Scientist: Which surface does this minibinder cover? The target is a winged helix-turn-helix transcriptional regulator from a Geminicoccaceae bacterium.

Target: MSRLLDLEHFVPFRLNRLAGEISRRLSFVYGERFGIDIPQWRVIVTLGDGRNARAQDIANHTRMHKSSVSRAVSRLIARGLVERSSNDLDRREAPLQLTAEGERIFAELAPVVLDFEQCFLEGLEIGDRRSLQLLLDRLERKLGIGDT

Starting binder: MSKYILKAILKYLTTAARLGEKIARGERLSDEERREYGKARRTAEFFIRRYFRRSGGTVEDLARELAEVARE

Predicted complex (target, then binder):
């Protein structure tokens, strides 16, 4: 009698479940305080980390569907947190950036989400926290994601 | 680099320096001061690492930009 796939020991399933739960809990932290949902959070942090990005660059970076990015961007523009670059090209394809208000929100958001990470990792010894980062780095390099 | 990000770096570096000097003098930090110190160090490190990653700048470049923001 053959056994089905053991999901409790299947690393891709475990990582996906873990990432989903972390994302959900983190969303309560920034959602309650800033009124931002998960797609909006991902757009804001991507733009906050870089100078300018087109919607397709955001989708590639965050692994989001293009339609989800488009909806999040539209809502953030309506809230005055994101704008299209002041270039004279097609406005829908123009690079995106945080507005001054968007940058203020990002600067306030960062310490809150970093505090969440600290609390989340609190039960791990310092050596284990370092090992986790190293393992993530090695896996990301193996898959061709991440950078220097 | 965003003016708000540079202001954040300045704020959290200033906090960490103030509390770090208390430690260097042999003073004990209260529980609240310890939490504040940890948060300031983590937040400053986060933004400083982004500054160097994105700009390719030097410590002197960052110091100059922070000094400009501080004069506002």
């Amino acid at each position: 009698m053959s056994r089905l796939l053991d999901l409790e020991h299947f690393v891709p399933f475990r990582l996906n479940r873990l990432a989903g739960e972390i994302s959900r809990r983190l969303s309560f932290v920034y959602g309650e305080r800033f009124g931002i949902d998960i797609p909006q959070w991902r757009v804001i942090v991507t733009l906050g980390d870089g100078r300018n990005a087109r919607a397709q660059d955001i989708a590639n970076h965050t692994r989001m569907h293009k339609s989800s990015v488009s909806r999040a961007v539209s809502r953030l523009i309506a809230r005055g947190l994101v704008e299209r670059s002041s270039n004279d090209l097609d406005r829908r394809e123009a690079p995106l950036q945080l507005t001054a208000e968007g940058e203020r929100i990002f600067a306030e958001l960062a310490p809150v989400v970093l505090d969440f990470e600290q609390c989340f990792l609190e039960g791990l010894e310092i050596g284990d926290r370092r090992s986790l980062q190293l393992l993530l780095d090695r896996l990301e390099r193996k898959l061709g994601i991440g950078d220097t | 680099m965003s003016k708000y990000i540079l202001k954040a770096i300045l704020k959290y570096l200033t906090t960490a320096a103030r509390l770090g000097e208390k430690i260097a003098r042999g003073e004990r930090l209260s529980d609240e001061e310890r939490r504040e110190y940890g948060k300031a160090r983590r937040t400053a490190e986060f933004f400083i690492r982004r500054y160097f990653r994105r700009s390719g700048g030097t410590v002197e470049d960052l110091a100059r930009e922070l000094a400009e923001v501080a004069r506002e």

Colleague: It covers a helical face, hydrophobic in the middle with acidic residues on either side, and a neighbouring loop. All structures and outcomes here are computed, and none of these binders has been made or measured.

Scientist: What comes of Phe46Pro and Arg54Tyr, in the binder's second helix?

Colleague: The variant is predicted to bind more weakly than the start, which stays the running best. No reliable pose emerges. Phe46 had rested on target Phe106, Ala110 and Leu114, and Arg54 had hydrogen-bonded to target Asp49. Proline may also distort the helix.

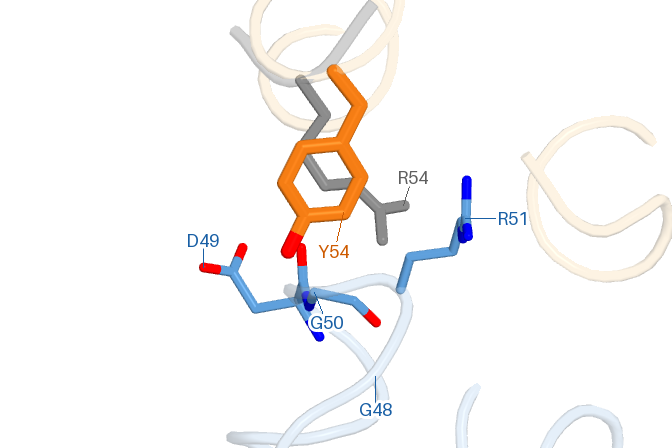
Arg54Tyr overlaid on the earlier pose near target Asp49, with the old side chain gray, the new orange and target residues blue. Throughout, dashed lines are the polar contacts of just the one model drawn; the description keeps to bonds found in a majority of the models.

Scientist: And Thr43Asn with Arg54Lys, on the same helix?

Colleague: This design is far more likely to bind, by the model, and becomes the running best. Asn43 still touches target Pro111, while position 54's hydrogen bond moves from the backbone of target Asp49 to that of Leu47. Binder Arg42 gains bonds to the target backbone, and binder Lys39 reaches target Asp115. The helix may sit better, though neither mutation can be credited alone.

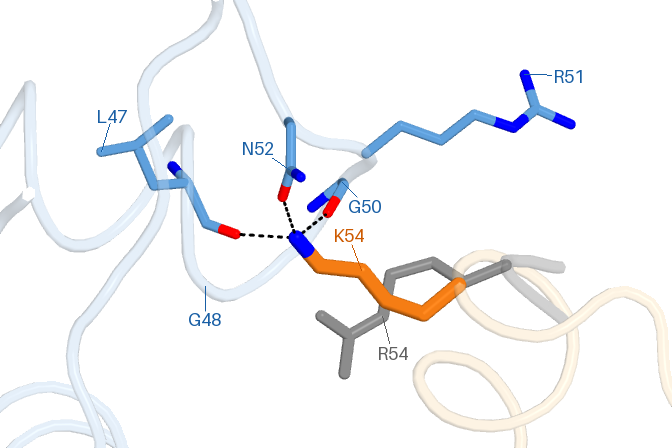
Arg54Lys near target Leu47 and Gly50, with the old binder overlaid on the new pose.

Scientist: What about Ser2Gly, near the N-terminus, with Arg42His?

Colleague: Predicted binding weakens, so both are dropped. Glycine loses target Glu103. Histidine keeps target Leu114 but gives up arginine's salt bridge to Asp115 and its hydrogen bonds, probably because it is shorter and mostly uncharged.

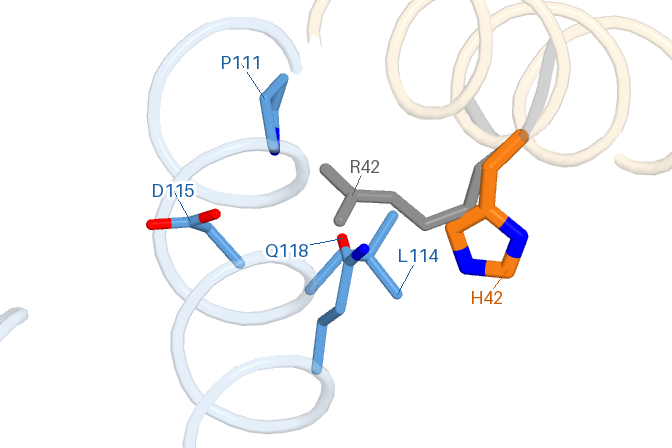
Arg42His near target Leu114, Asp115 and Gln118.

Scientist: How do Arg42Lys and Phe47Tyr fare?

Colleague: By the model, the pair is far less likely to bind, and it is discarded. Phe47 had covered the target's hydrophobic patch of Phe106, Ala107, Ala110 and Pro111. A hydroxyl may suit that poorly, but there is no dependable pose to explain the loss.

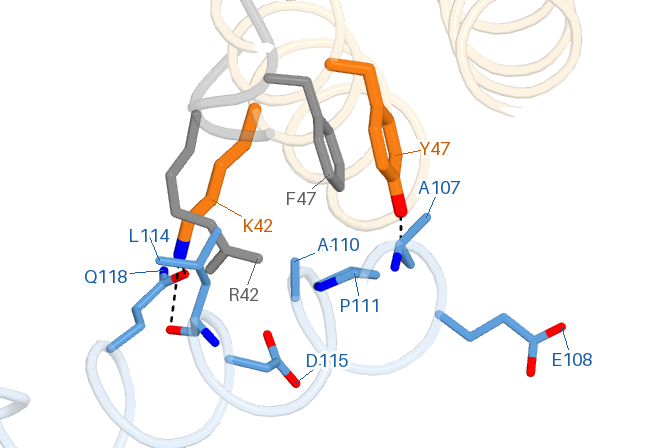
Arg42Lys and Phe47Tyr near target Ala107, Pro111 and Asp115.

Scientist: What happens with Arg28Glu, in a binder loop, and Arg50Tyr, in the second helix?

Colleague: The design is predicted to bind more tightly, and both carry forward. Position 28 has no stable target contact either way. Tyr50 replaces a salt bridge to target Glu103 with a hydrogen bond and lies against target Gly48, Gly50 and Phe106. Binder Ser2 also gains hydrogen bonds to Glu103. A flat ring plausibly fits well against the exposed backbone of glycines.

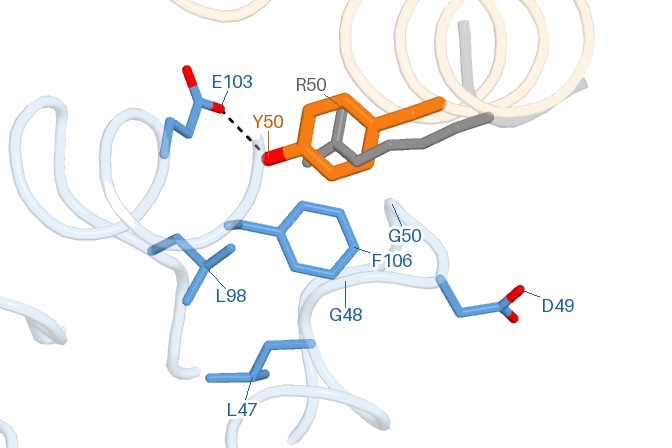
Arg50Tyr among target Gly48, Gly50, Glu103 and Phe106.

Scientist: And Ser2Val with Tyr4Gln, in the first helix?

Colleague: Binding is predicted to be far weaker, and the running best stands. Valine, lacking a hydroxyl, loses the hydrogen bonds to target Glu103. Gln4 keeps target Arg104 but loses Ala100. Together they seem to loosen the binder's N-terminal end.

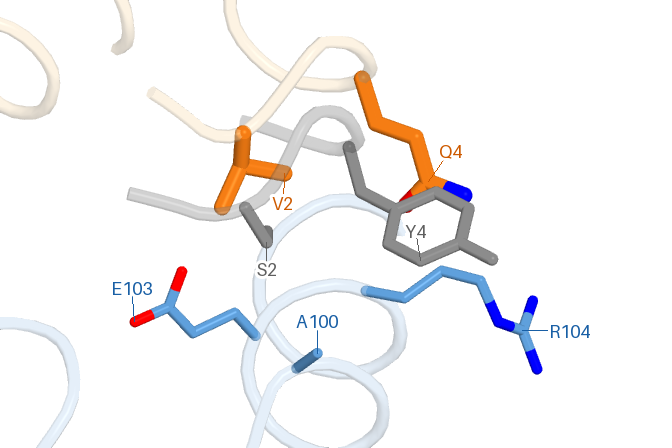
Ser2Val and Tyr4Gln near target Ala100, Glu103 and Arg104.

Scientist: What does the step with Phe46Leu and Lys54Arg do?

Colleague: It gives tighter predicted binding and a new running best. Lys54 had come to only graze the target, whereas Arg54 lies against target Gly50 and Gln97, with a backbone-to-backbone hydrogen bond to Gly50. Leu46 merely brushes the hydrophobic residues that phenylalanine covered. The gain at the loop may outweigh that loss, but the effects aren't separated.

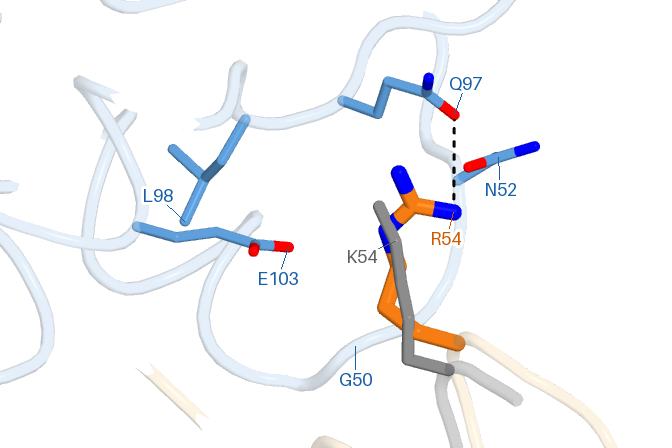
Lys54Arg near target Gly50, Asn52 and Gln97.

Scientist: How about Lys39Tyr and Arg42Ser, earlier in the second helix?

Colleague: That variant is less likely to bind, by the model, and is set aside. Tyr39 hydrogen-bonds to the backbone of target Pro111, but Ser42 hardly reaches the target. Both salt bridges to target Asp115 vanish, which probably costs more than tyrosine adds.

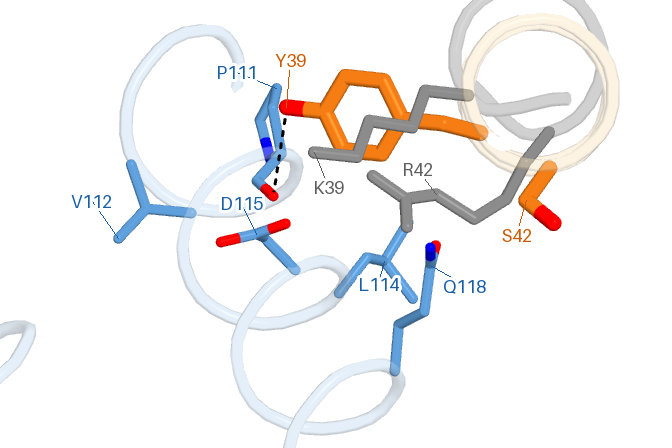
Lys39Tyr and Arg42Ser near target Pro111, Leu114 and Asp115.

Scientist: And Lys39Glu with Tyr50Phe?

Colleague: The prediction is weaker binding, so neither stays. Glu39 puts a negative charge beside target Asp115, where lysine had paired with it. Phe50 keeps the ring contacts but cannot hydrogen-bond to target Glu103. Either could be responsible.

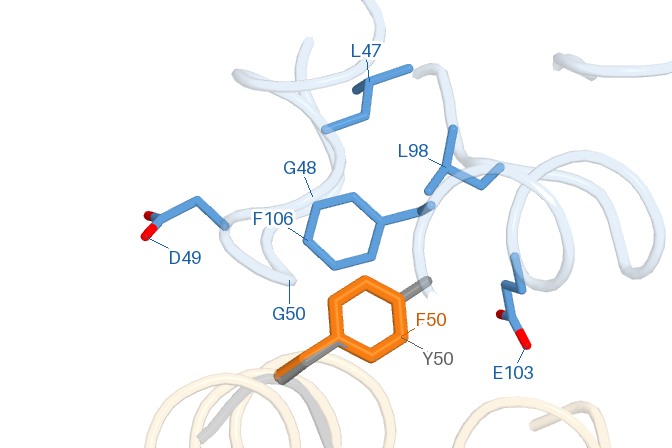
Tyr50Phe near target Gly48, Leu98 and Glu103.

Scientist: What if Tyr4Phe comes with Phe47Tyr?

Colleague: Predicted binding falls sharply, and both are rejected. Phe4 loses target Ala100. Tyr47 keeps its neighbours and even adds a hydrogen bond to the backbone of target Ala107, so the contacts hardly explain so large a fall. Burying the hydroxyl may cost more than that bond repays.

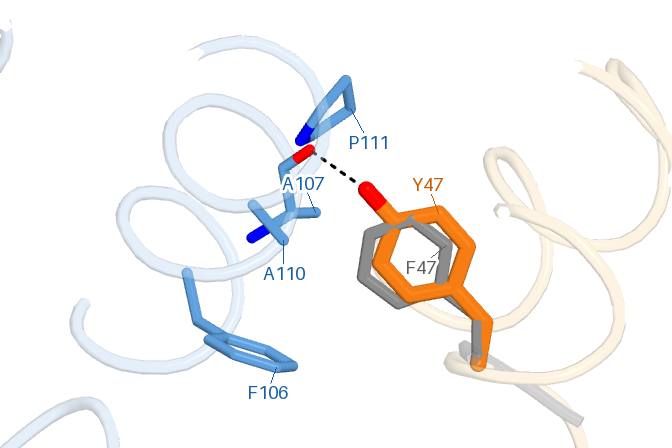
Phe47Tyr near target Phe106, Ala107, Ala110 and Pro111.

Scientist: What about Tyr50Arg, with Glu72Gln at the C-terminus?

Colleague: The design is predicted to bind far more weakly, and is dropped. Position 72 has no lasting target contact. Arg50 forms a salt bridge with target Glu103, but loses target Gly50 and Leu98, and binder Ser2 loses its bonds to Glu103. Tyrosine seems better at sharing that glutamate.

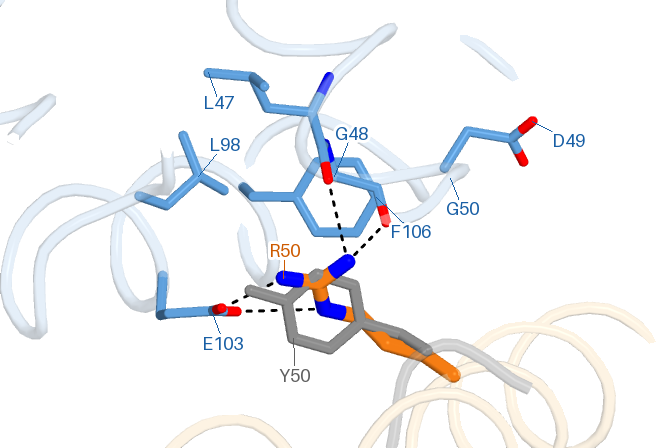
Tyr50Arg near target Leu47, Gly48 and Glu103.

Scientist: And Phe47Met with Arg54Tyr?

Colleague: Binding becomes far less likely, by the model, leaving the running best unchanged. Met47 loses target Phe106 and Ala107, Tyr54 gives up arginine's hold on Gly50 and Gln97 of the target, and the binder shifts. A flexible chain may be a poor substitute for a broad ring.

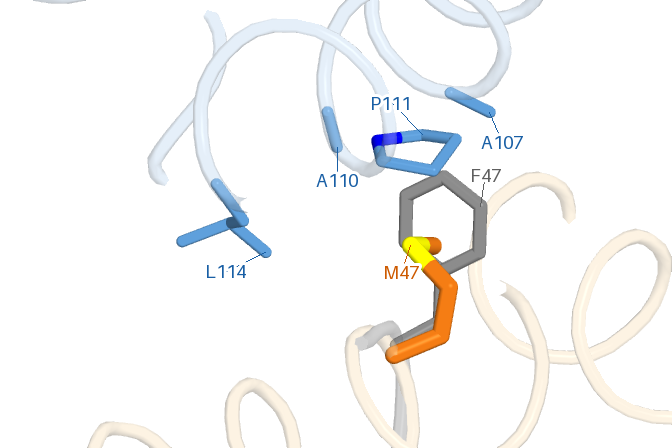
Phe47Met near target Ala107, Ala110 and Pro111, with the old binder overlaid on the new pose.

Scientist: How does Phe47Leu do alongside Arg53Ile?

Colleague: Far weaker binding is predicted, so neither is kept. Leu47 touches only target Pro111, Ile53 loses the target loop and the salt bridge to its Asp49, and the pose moves. Hydrophobicity alone may not suffice at 47, though the loss at 53 clouds that reading.

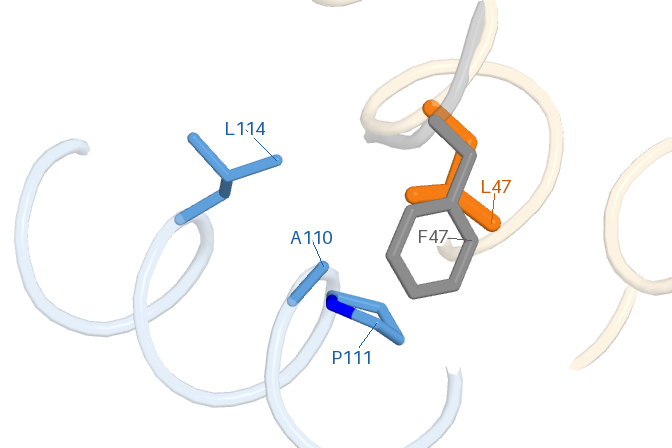
Phe47Leu near target Ala110 and Pro111, with the old binder overlaid on the new pose.

Scientist: What follows from Arg35Ser and Arg42Trp?

Colleague: The variant is predicted to bind more weakly and goes no further. Position 35 only skims target Gln118 either way. Trp42 touches target Leu114 but loses the salt bridge and hydrogen bonds, suggesting that bulk cannot replace arginine's polar contacts.

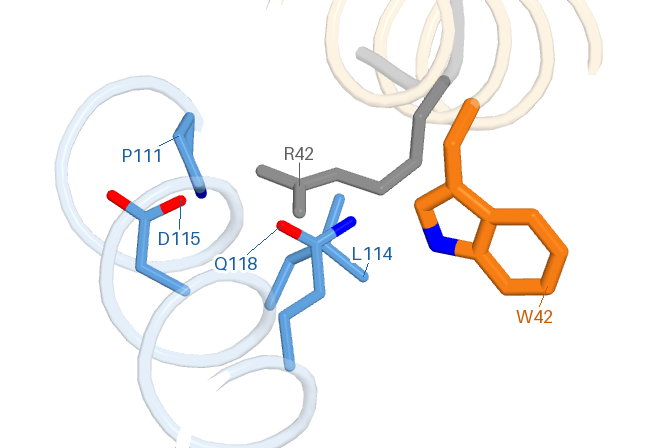
Arg42Trp near target Leu114, Asp115 and Gln118.

Scientist: And Lys39His with Tyr50Phe?

Colleague: The model makes this less likely to bind, so the running best holds. His39 bonds to the backbone of target Pro111, but neither it nor binder Arg42 forms a salt bridge with target Asp115. Arg42 pairs with target Glu117 instead. Phe50 again lacks the bond to target Glu103, so the cost may be shared.

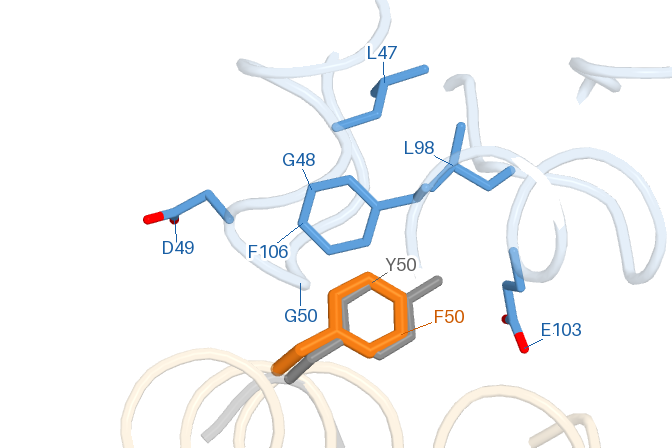
Tyr50Phe near target Gly50, Leu98 and Glu103.

Scientist: What about Ile5Phe, in the first helix, with Tyr50Arg?

Colleague: Predicted binding is much weaker, and both are discarded. Phe5 loses isoleucine's contact with target Glu103. Arg50 pairs with that glutamate while binder Ser2 again loses its bonds there, a repeat that points toward arginine as a cause.

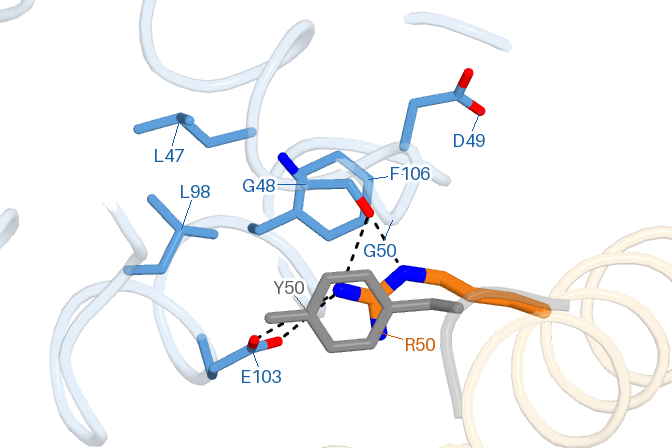
Tyr50Arg near target Gly48, Glu103 and Phe106.

Scientist: And Tyr4Pro with Arg53Leu?

Colleague: By the model, this is far less likely to bind, so neither carries forward. Pro4 loses target Ala100. Leu53 keeps only target Gly50, losing the salt bridge and hydrogen bond to Asp49. Both losses plausibly contribute.

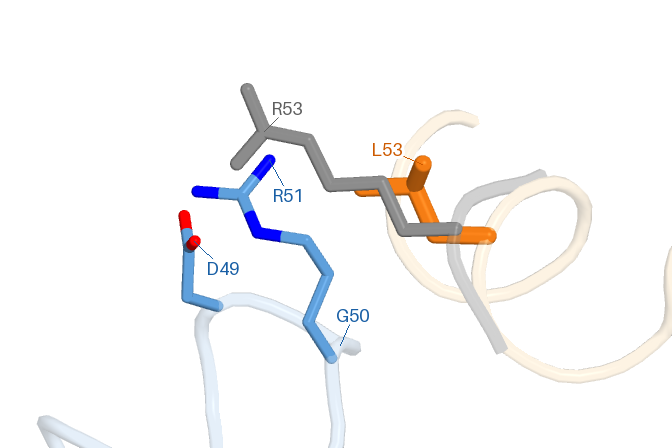
Arg53Leu near target Asp49, Gly50 and Arg51.

Scientist: Which design is best overall?

Colleague: The one carrying Arg28Glu, Thr43Asn, Phe46Leu and Arg50Tyr, with Arg54 restored. It is predicted to bind far more tightly than the start, with a confidently modelled interface.

Its sequence: MSKYILKAILKYLTTAARLGEKIARGEELSDEERREYGKARRNAELFIRYYFRRSGGTVEDLARELAEVARE

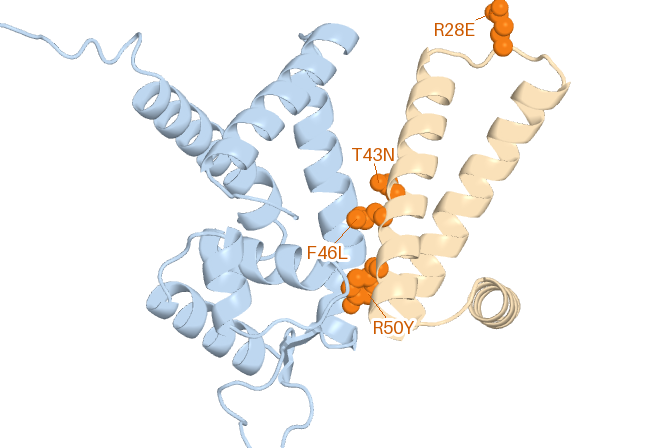
The final complex, with the target pale blue, the binder pale orange and side chains that differ from the start as orange spheres.

Scientist: So what does this target want from a binder?

Colleague: The predictions favor phenylalanine at binder position 47, over the target's Phe106, Ala107, Ala110 and Pro111. They favor hydroxyl-bearing Tyr50 and Ser2 sharing target Glu103, and Tyr4 against target Ala100 and Arg104. At the edges they favor long, positive side chains: Lys39 and Arg42 for target Asp115, Arg53 for target Asp49, and Arg54 along target Gly50 and Gln97.

They argue against tyrosine or aliphatic residues at 47, arginine or phenylalanine at 50, prolines in the contacting helices, and removing or reversing those positive charges. Since the mutations come in pairs, each single-position preference remains an inference.